# Designing an antibody Fv against a putative transcriptional regulator

The target is a putative transcriptional regulator from Bacillota, possibly a single domain of it. The antibody sits against a largely helical site.

Target: MLRNEIQNKTGLTRKAIEYYEEKGLINPQKTENGYRDYSENDLEVLIKVSLFRKLGISVTEIEDYLSTGISSLSSVLRRKQHQLEVEEKRSP

Starting design: VH: EVKLLESGGGLVQPGGSLKLSCAASGFTFSNYSMNWVRQAPGKGLEWIGEIGPAGKSTNYTPSLKDKFIISRDNAKNTLYLQMIKVRSEDTALYYCVRGGGFNISGISWGQGTLVTVSA VL: QAVVTQESALTTSPGETVTLTCRSSTGADDGPLYANWVQEKPDHLFTGLIGGTSNRLPGVPARFSGSLIGDKAALTITGAQTEDEAIYFCALSFFPHYVFGGGTKLTVL

Predicted complex (target, then binder):
């Protein structure tokens, strides 16, 4: 799929998609016409990224989670919930 | 108690290098992204960059990208800032700050470490 | 690099409600605006207040709240107290970076 379609499906800006491509999180191939062709795997990664950002997960957290193989939303949410519970117990 | 202690500041000549450290305690260090922030004398705050919890991803203010290297040692609960070819405008208090999520700043800051670049 | 603008100074009185604002010269172009607010007291005593535009950090007094007003991030102190006299910095997200504003000096008389 082309960039406009992937932006519509993910809600990510062009700058964000280019950033994640530069970081190697997605690897679109070029069509015969020289346009980037985003795969279904690229879409799945970018949908997860978009959801994580909306849940308050930082850019570097997302990149580290994906590189370590922690890719399920439930695993990321449980880790984030645990972190917040620990912080609440330490608050004055 | 969350505690952050910056160290390694001091006097350095222009063109020199310096490595700052931040010792972290009171929380599970490897669960948090970390940030460096600086304040030049009489100036506001400047975000330098961040490093992810596993230490695999970094982001920097674009104008500072080639001047600083952020790293971490999760086994030692320590964050680092390598300063390269320092200039007089790099004179500042340097703070490490616990990040994560929407936050580049947790509630507690350390006292910072002073870097003075002088000929 | 984007410029983040804050009021240079504001004056209020104990018990009053005061709102500090924070805006970008270019606007956000990479999704929701993620404002952070930090308090500075003498001598370089920094305390985080708000992250994610409206999320009060643990231990921060309830009189502090964050919001969006139009294209601006806002920090509201409902019932200001004399100890709230400080410099307040905001940081705005310009994906994947953050930029601090120049800070607002709040005087409580």
């Amino acid at each position: 799929m082309l960039r406009n379609e992937i932006q519509n499906k993910t809600g990510l800006t062009r700058k964000a998609i280019e950033y994640y491509e530069e970081k190697g999180l997605i690897n679109p191939q070029k069509t015969e016409n020289g346009y980037r062709d985003y795969s279904e795997n690229d879409l799945e990664v970018l949908i997860k990224v978009s959801l994580f950002r909306k849940l308050g997960i930082s850019v570097t957290e997302i990149e580290d989670y994906l590189s370590t193989g922690i890719s399920s939303l439930s695993s990321v949410l449980r880790r984030k919930q645990h972190q917040l519970e620990v912080e609440e117990k330490r608050s004055p | 108690e969350v505690k952050l202690l910056e160290s390694g500041g001091g006097l350095v000549q222009p063109g020199g290098s310096l490595k700052l450290s931040c010792a972290a305690s009171g929380f599970t260090f490897s669960n948090y992204s970390m940030n460096w922030v600086r304040q030049a004398p009489g100036k506001g705050l400047e975000w330098i960059g961040e490093i992810g919890p596993a230490g695999k991803s970094t982001n920097y203010t674009p104008s500072l990208k080639d001047k600083f290297i952020i790293s971490r040692d999760n086994a030692k609960n320590t964050l680092y800032l390598q300063m390269i070819k320092v200039r007089s405008e790099d004179t500042a208090l340097y703070y490490c700050v616990r990040g994560g999520g929407f936050n580049i700043s947790g509630i507690s800051w350390g006292q910072g470490t002073l870097v003075t670049v002088s000929a | 690099q984007a410029v983040v603008t804050q009021e240079s100074a504001l004056t209020t009185s104990p018990g009053e409600t005061v709102t500090l604002t924070c805006r970008s010269s270019t606007g956000a172009d990479d999704g929701p605006l993620y404002a952070n607010w930090v308090q500075e007291k003498p001598d370089h005593l920094f305390t985080g207040l708000i992250g994610g535009t409206s999320n009060r950090l643990p231990g921060v007094p309830a009189r502090f709240s964050g919001s969006l007003i139009g294209d601006k991030a806002a920090l509201t102190i409902t019932g200001a107290q004399t100890e709230d006299e400080a410099i307040y910095f905001c940081a705005l997200s310009f994906f994947p970076h953050y930029v601090f504003g120049g800070g607002t000096k709040l005087t409580v008389l």

Numbering is sequential along each chain. Binder residues are marked heavy-chain or light-chain, and all others belong to the target. All structures and outcomes here are model predictions, untested by experiment.

At the start, CDR-H2 hydrogen bonds to target T60, E63 and D64, while CDR-H1 reaches R79, Q83, E87 and R90. CDR-H3 rests on L55 and G56, and the light chain covers A16, Y19, Y20, R53 and V59. Each round mutates the working design, the best so far.

## Round 1

Light-chain S93I replaces a CDR-L3 serine that grazes target R53. The variant ranks lower and is dropped. The model cannot place it reliably, but a purely hydrophobic group may be a poor neighbour for arginine.

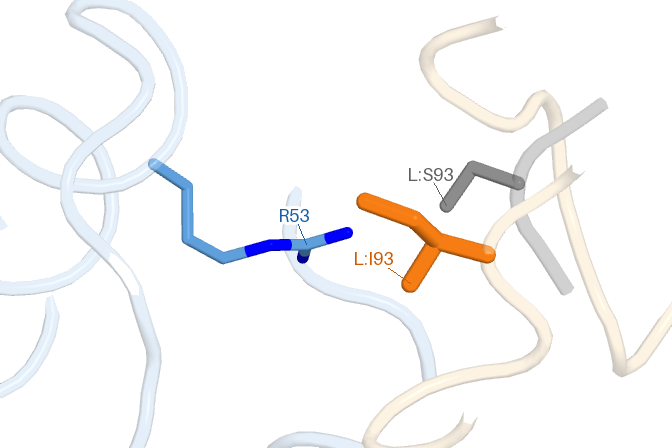
Light-chain S93I beside target R53, with the old side chain gray, the new one orange and target residues blue. These views use one predicted model apiece and draw its polar contacts as dashes; only those that persist from model to model count as bonds in the text.

## Round 2

Heavy-chain N31Q and G101V come with light-chain S93N. The original asparagine hydrogen bonds to target R79, the glycine skims G56, E61 and K80, and the serine grazes R53. Predicted affinity decreases, so the starting design stays. Without a dependable structure, no single mutation can be blamed.

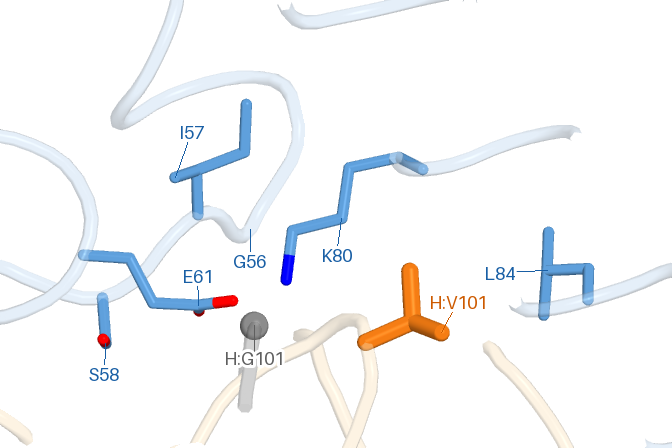
Heavy-chain G101V among target G56, E61 and K80.

## Round 3

Heavy-chain N31F replaces the CDR-H1 partner of target R79, and light-chain L33E changes a CDR-L1 residue with no lasting contact. The pair comes out ahead in the prediction and becomes the working design. The phenylalanine lies against R79, the glutamate stays free, and the heavy-chain K56 backbone gains a hydrogen bond to target D64. Aromatic rings pack well on arginine, which may help, though neither mutation is tested alone.

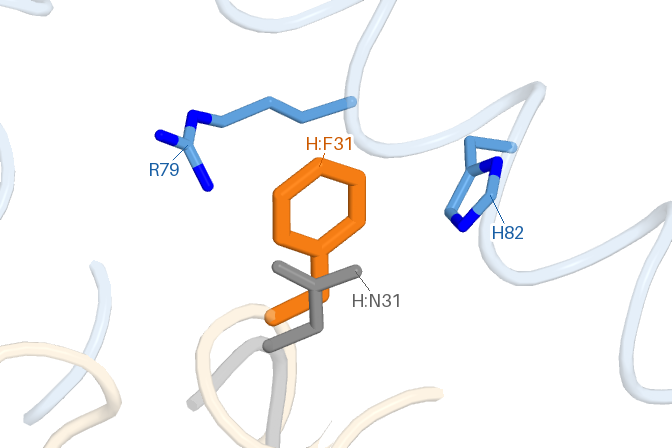
Heavy-chain N31F with target R79 and H82.

## Round 4

Heavy-chain S105H changes a CDR-H3 serine with no regular target partner. The ranking is essentially unchanged, and serine stays. Histidine finds no partner either, which probably explains the tie.

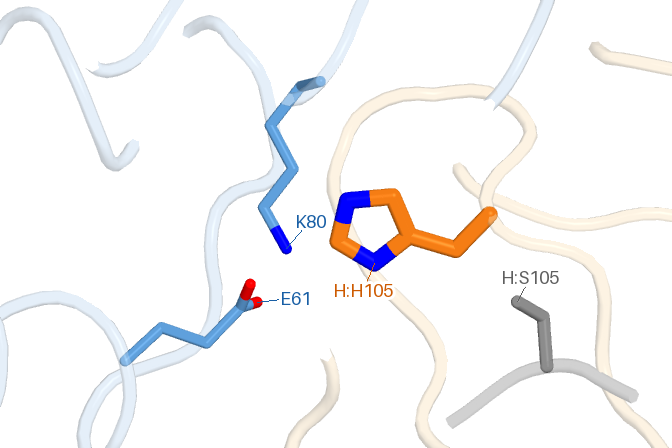
Heavy-chain S105H with target E61 and K80, the old binder overlaid on the new pose.

## Round 5

Light-chain D29F replaces a CDR-L1 aspartate that brushes target T13. Predicted affinity holds about level, and the mutation is not kept. The ring makes no sustained contact, suggesting a peripheral position.

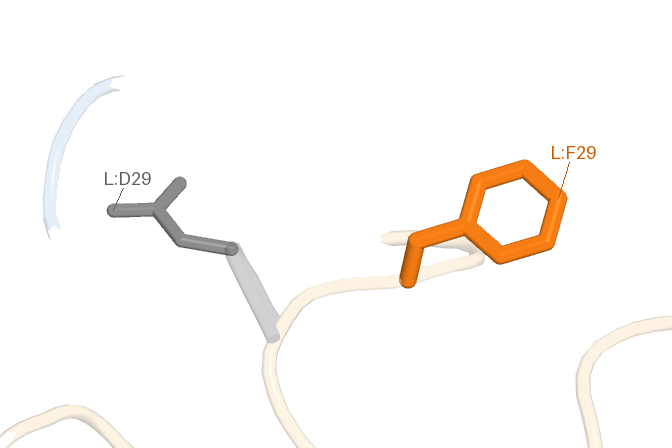
Light-chain D29F, the old binder overlaid on the new pose, with no target residue near enough to draw.

## Round 6

Heavy-chain T28V alters an unengaged CDR-H1 threonine, while heavy-chain F102T removes a CDR-H3 ring resting on target G56. The variant roughly ties with the working design, which stays. Valine skims target H82, V86 and R90, and the new threonine has no stable contact. The ring may contribute little in this pose, or the effects may cancel.

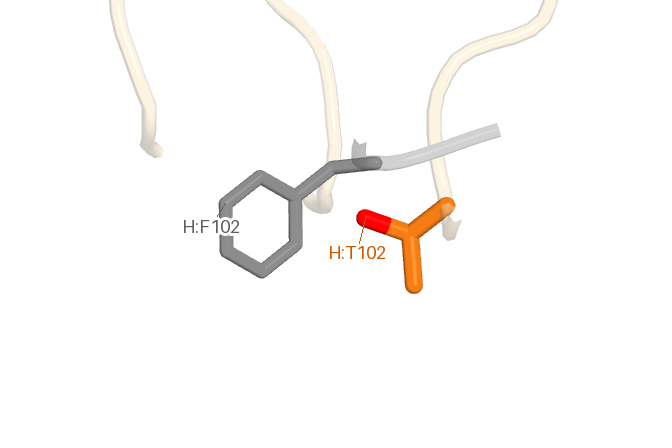
Heavy-chain F102T, the old binder overlaid on the new pose, with no target residue in drawing range.

## Round 7

Heavy-chain G106K in CDR-H3 joins light-chain S93T and Y98R in CDR-L3. None of the old residues consistently touches the target in the working design. The combination outperforms in silico, and all three are carried forward.

The new threonine hydrogen bonds to target R53, using a hydroxyl that the isoleucine of round 1 lacks. The lysine stays free, and the arginine puts a like charge near R53. The pose also shifts, letting heavy-chain T28 hydrogen bond to target E87 and R90, so the gain may reflect the whole rearrangement.

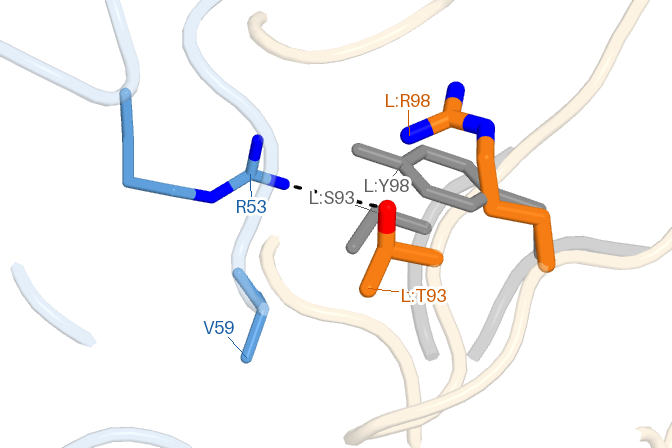
Light-chain S93T and Y98R with target R53 and V59, the old binder overlaid on the new pose.

## Round 8

Heavy-chain F31I changes a residue that now lies against target Q83 and E87 and bonds to K80 through its backbone. Heavy-chain G55D replaces a CDR-H2 glycine whose backbone bonds to target D64. Predicted affinity is far lower, and both are discarded. Isoleucine keeps only Q83, while aspartate hardly reaches D64, and heavy-chain K56 loses its backbone bond there too. Repulsion between the aspartates is a plausible cause.

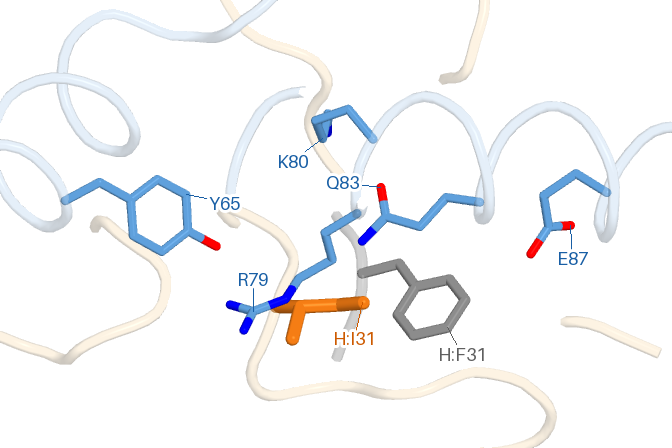
Heavy-chain F31I with target K80, Q83 and E87.

## Round 9

Heavy-chain E50Q neutralizes a CDR-H2 glutamate that hydrogen bonds to target S58 and T60. Heavy-chain N103R enlarges a CDR-H3 residue at the edge of target K54 and L55. The pair ranks far lower and is dropped. No trustworthy pose emerges. Glutamine may hold the target hydroxyls less well, or arginine may repel K54.

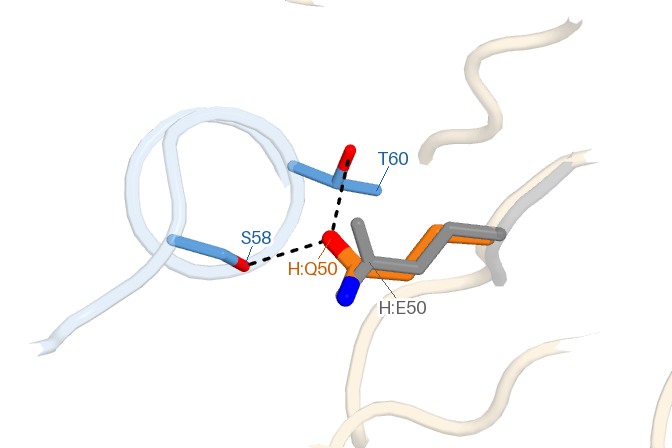
Heavy-chain E50Q with target S58 and T60.

## Round 10

The mutations are heavy-chain F27L, F31R and G52N. The first phenylalanine grazes target E87, the second contacts K80, Q83 and E87, and the CDR-H2 glycine skims T60 and D64. This variant comes out far behind in the prediction and is set aside. Its placement is too uncertain for contacts to explain the loss.

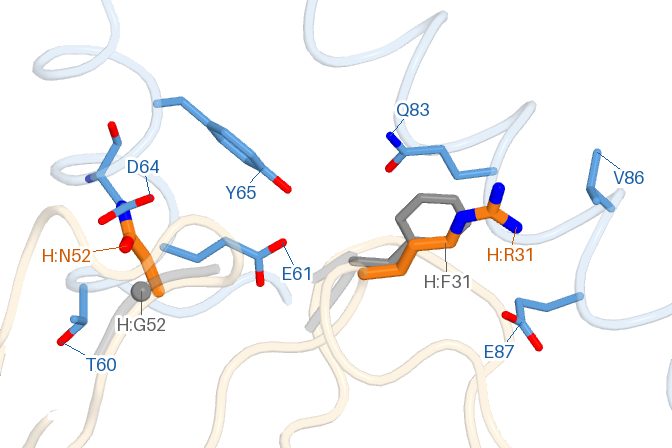
Heavy-chain F31R and G52N with target T60, D64, Q83 and E87, the variant overlaid on the earlier pose.

## Round 11

Heavy-chain Y32F removes the hydroxyl from a CDR-H1 ring lying on target L84, and heavy-chain G52H adds a side chain beside target T60 and D64. The pair underperforms badly in silico and is rejected. The model settles on no clear pose. Crowding at the former glycine could account for both this round and the previous one.

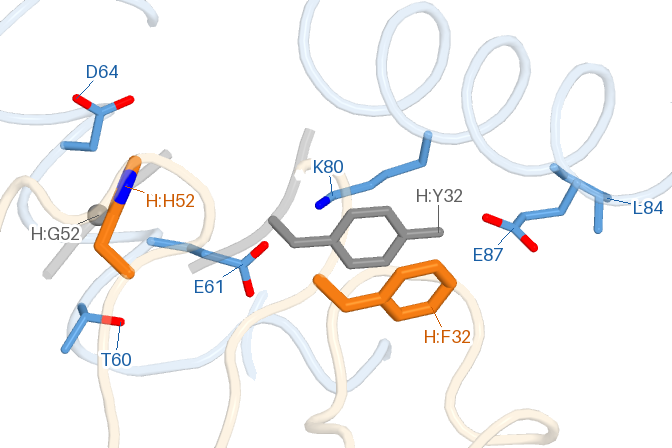
Heavy-chain G52H and Y32F with target T60, D64, L84 and E87.

## Round 12

Heavy-chain A54D changes a CDR-H2 residue whose backbone bonds to target D64. Light-chain F95Y adds a hydroxyl to the CDR-L3 ring nestled among target A16, Y19, Y20 and V59. Predicted affinity decreases sharply, and neither is kept. There is no reliable structure to inspect, but as in round 8, a new carboxylate near D64 is a suspect.

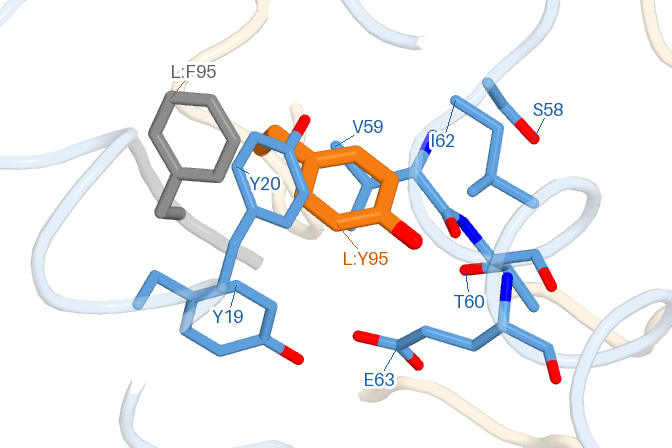
Light-chain F95Y with target Y19, Y20 and V59, the variant overlaid on the earlier pose.

## Round 13

Heavy-chain G52N and I104Y accompany light-chain N55W. The glycine skims target T60 and D64, the CDR-H3 isoleucine leans on L84, and the CDR-L2 asparagine brushes K54. The set ranks lower, so the working design stands.

Each new residue engages the target: asparagine at T60 and D64, tyrosine at L55 and G56, and tryptophan at L55. However, heavy-chain E50 loses its hydrogen bonds to target S58 and T60, which may outweigh these additions.

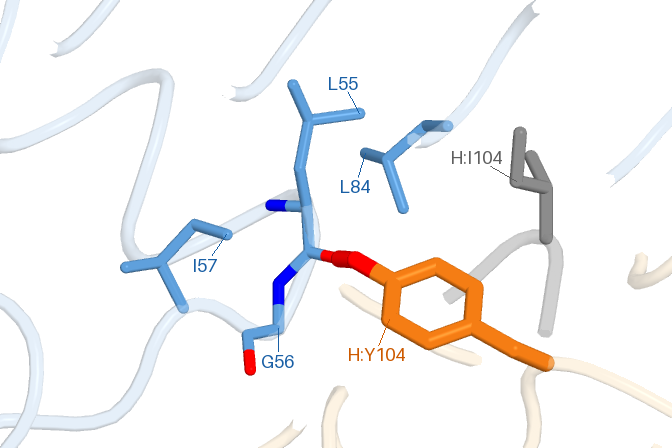
Heavy-chain I104Y with target L55, G56, I57 and L84.

## Round 14

Light-chain T53R lengthens a CDR-L2 residue that has no persistent contact. Predicted affinity is lower, and threonine is retained. The arginine lies along target K54 and bonds to its backbone, while heavy-chain Y32, P53 and F102 lose packing on target L84, Y65 and L77, respectively. Those losses, or the neighbouring positive charges, may be responsible.

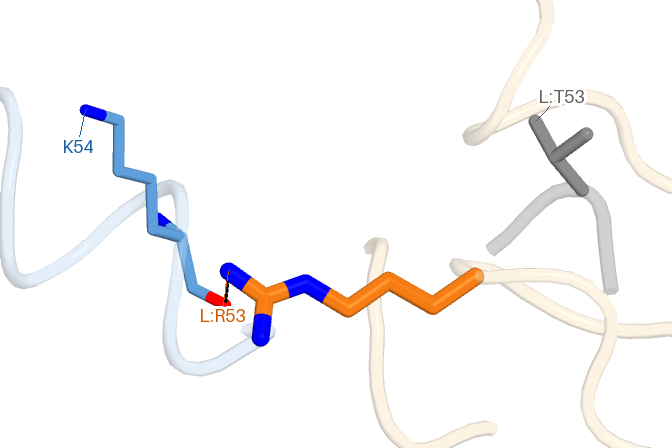
Light-chain T53R with target K54, the old binder overlaid on the new pose.

## Round 15

Heavy-chain S33P and F102S are combined with light-chain Y34Q. The CDR-H1 serine grazes target S58 and E61, the phenylalanine now sits among L55, I57, L77, K80, Q81 and L84, and the CDR-L1 tyrosine covers R53 and K54. The prediction is about even, and the working design is unchanged.

Proline rests on target E61, serine makes a backbone-to-backbone hydrogen bond with G56, and glutamine bonds to the R53 backbone. These contacts may offset the lost aromatic packing.

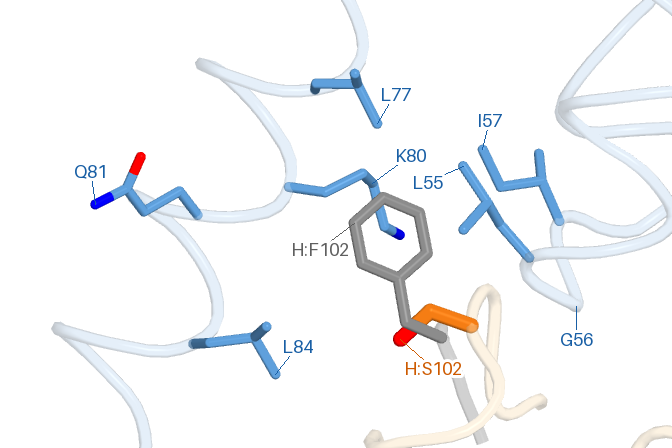
Heavy-chain F102S with target L55, G56, I57, L77 and L84.

## Round 16

Heavy-chain A54H replaces the alanine that holds target D64 through its backbone. Predicted affinity increases, and histidine enters the working design. It keeps the backbone bond, adds a side-chain hydrogen bond to D64, and fits against D64, Y65 and T68. This lone mutation earns the credit, probably because imidazole offers both a hydrogen-bond donor and a flat packing surface.

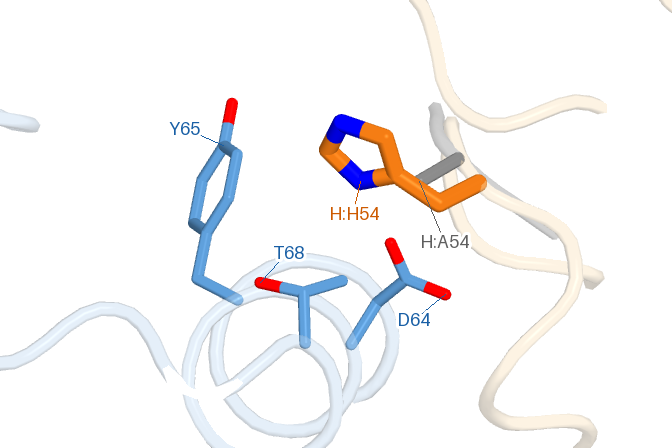
Heavy-chain A54H with target D64, Y65 and T68.

## Round 17

Heavy-chain F31L and Y32F come with light-chain F95D. The old residues touch, respectively, target K80 and Q83; E87; and K15, A16, Y19, Y20 and V59. The variant ranks higher, and all three are adopted.

Leucine keeps its predecessor's contacts and adds target E87, while the new phenylalanine spans L84 and E87. Aspartate stays against Y20 and V59, hydrogen bonds to Y20 and forms a salt bridge with R53, although light-chain D30 and T93 lose their bonds to that arginine. The new charge pairing may help, but its share cannot be separated. Since heavy-chain Y32F is tolerated here, heavy-chain G52H looks the likelier culprit in round 11.

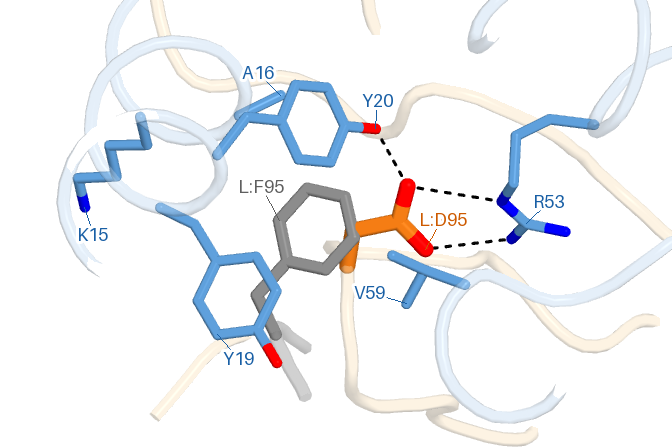
Light-chain F95D with target Y19, Y20, R53 and V59.

## Round 18

Heavy-chain G26L and S57H join light-chain P96K. The CDR-H1 glycine brushes target S91, the CDR-H2 serine touches E63 and hydrogen bonds with D64, and the CDR-L3 proline rests on Y19. The set comes out far behind in the prediction and is discarded.

Leucine makes only glancing contact, histidine retains E63 and D64, and lysine meets V59 instead of Y19. Light-chain E33 also leaves target T13 and A16 for a salt bridge with R53. Disturbance of this light-chain patch may explain the drop.

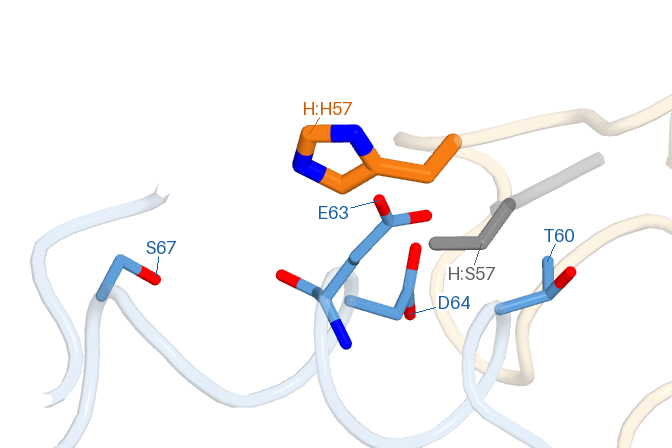
Heavy-chain S57H with target T60, E63, D64 and S67.

## The final design and what the target wants

The best design is that of round 17, which ranks far higher than the start, with a moderately confident predicted interface. It carries heavy-chain N31L, Y32F, A54H and G106K, and light-chain L33E, S93T, F95D and Y98R.

Final design: VH: EVKLLESGGGLVQPGGSLKLSCAASGFTFSLFSMNWVRQAPGKGLEWIGEIGPHGKSTNYTPSLKDKFIISRDNAKNTLYLQMIKVRSEDTALYYCVRGGGFNISKISWGQGTLVTVSA VL: QAVVTQESALTTSPGETVTLTCRSSTGADDGPEYANWVQEKPDHLFTGLIGGTSNRLPGVPARFSGSLIGDKAALTITGAQTEDEAIYFCALTFDPHRVFGGGTKLTVL

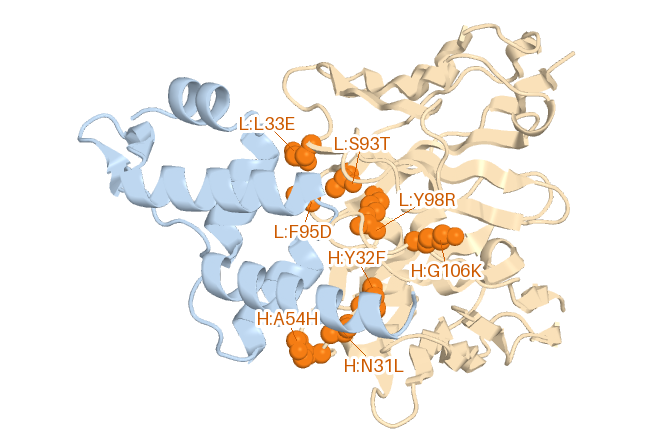
The final complex, with the target pale blue, the binder pale orange and side chains that differ from the start as orange spheres.

The predictions favor a CDR-H2 that hydrogen bonds closely to the target's acidic helix. Heavy-chain positions 54 to 57 hold target D64 through their backbones, and histidine at heavy-chain 54 is the only gain traced to a single mutation. Heavy-chain E50 supplies a carboxylate for target S58 and T60. Variants that replace it, enlarge heavy-chain G52, or put aspartate at heavy-chain 54 or 55 all rank lower, though each carries other mutations.

Around target Q83, L84 and E87, the favored design uses hydrophobic heavy-chain L31, F32 and I104, with heavy-chain T28 bonding to target E87 and R90. Heavy-chain F102 covers a hydrophobic patch, yet variants with a small polar residue there can tie.

Near target R53 and Y20, the predictions favor combinations with polar light-chain T93 and acidic light-chain D95, while light-chain P96 stays on target Y19. They disfavor isoleucine at light-chain 93 and arginine at light-chain 53. More broadly, they caution against larger side chains whose new contacts come at the expense of established ones.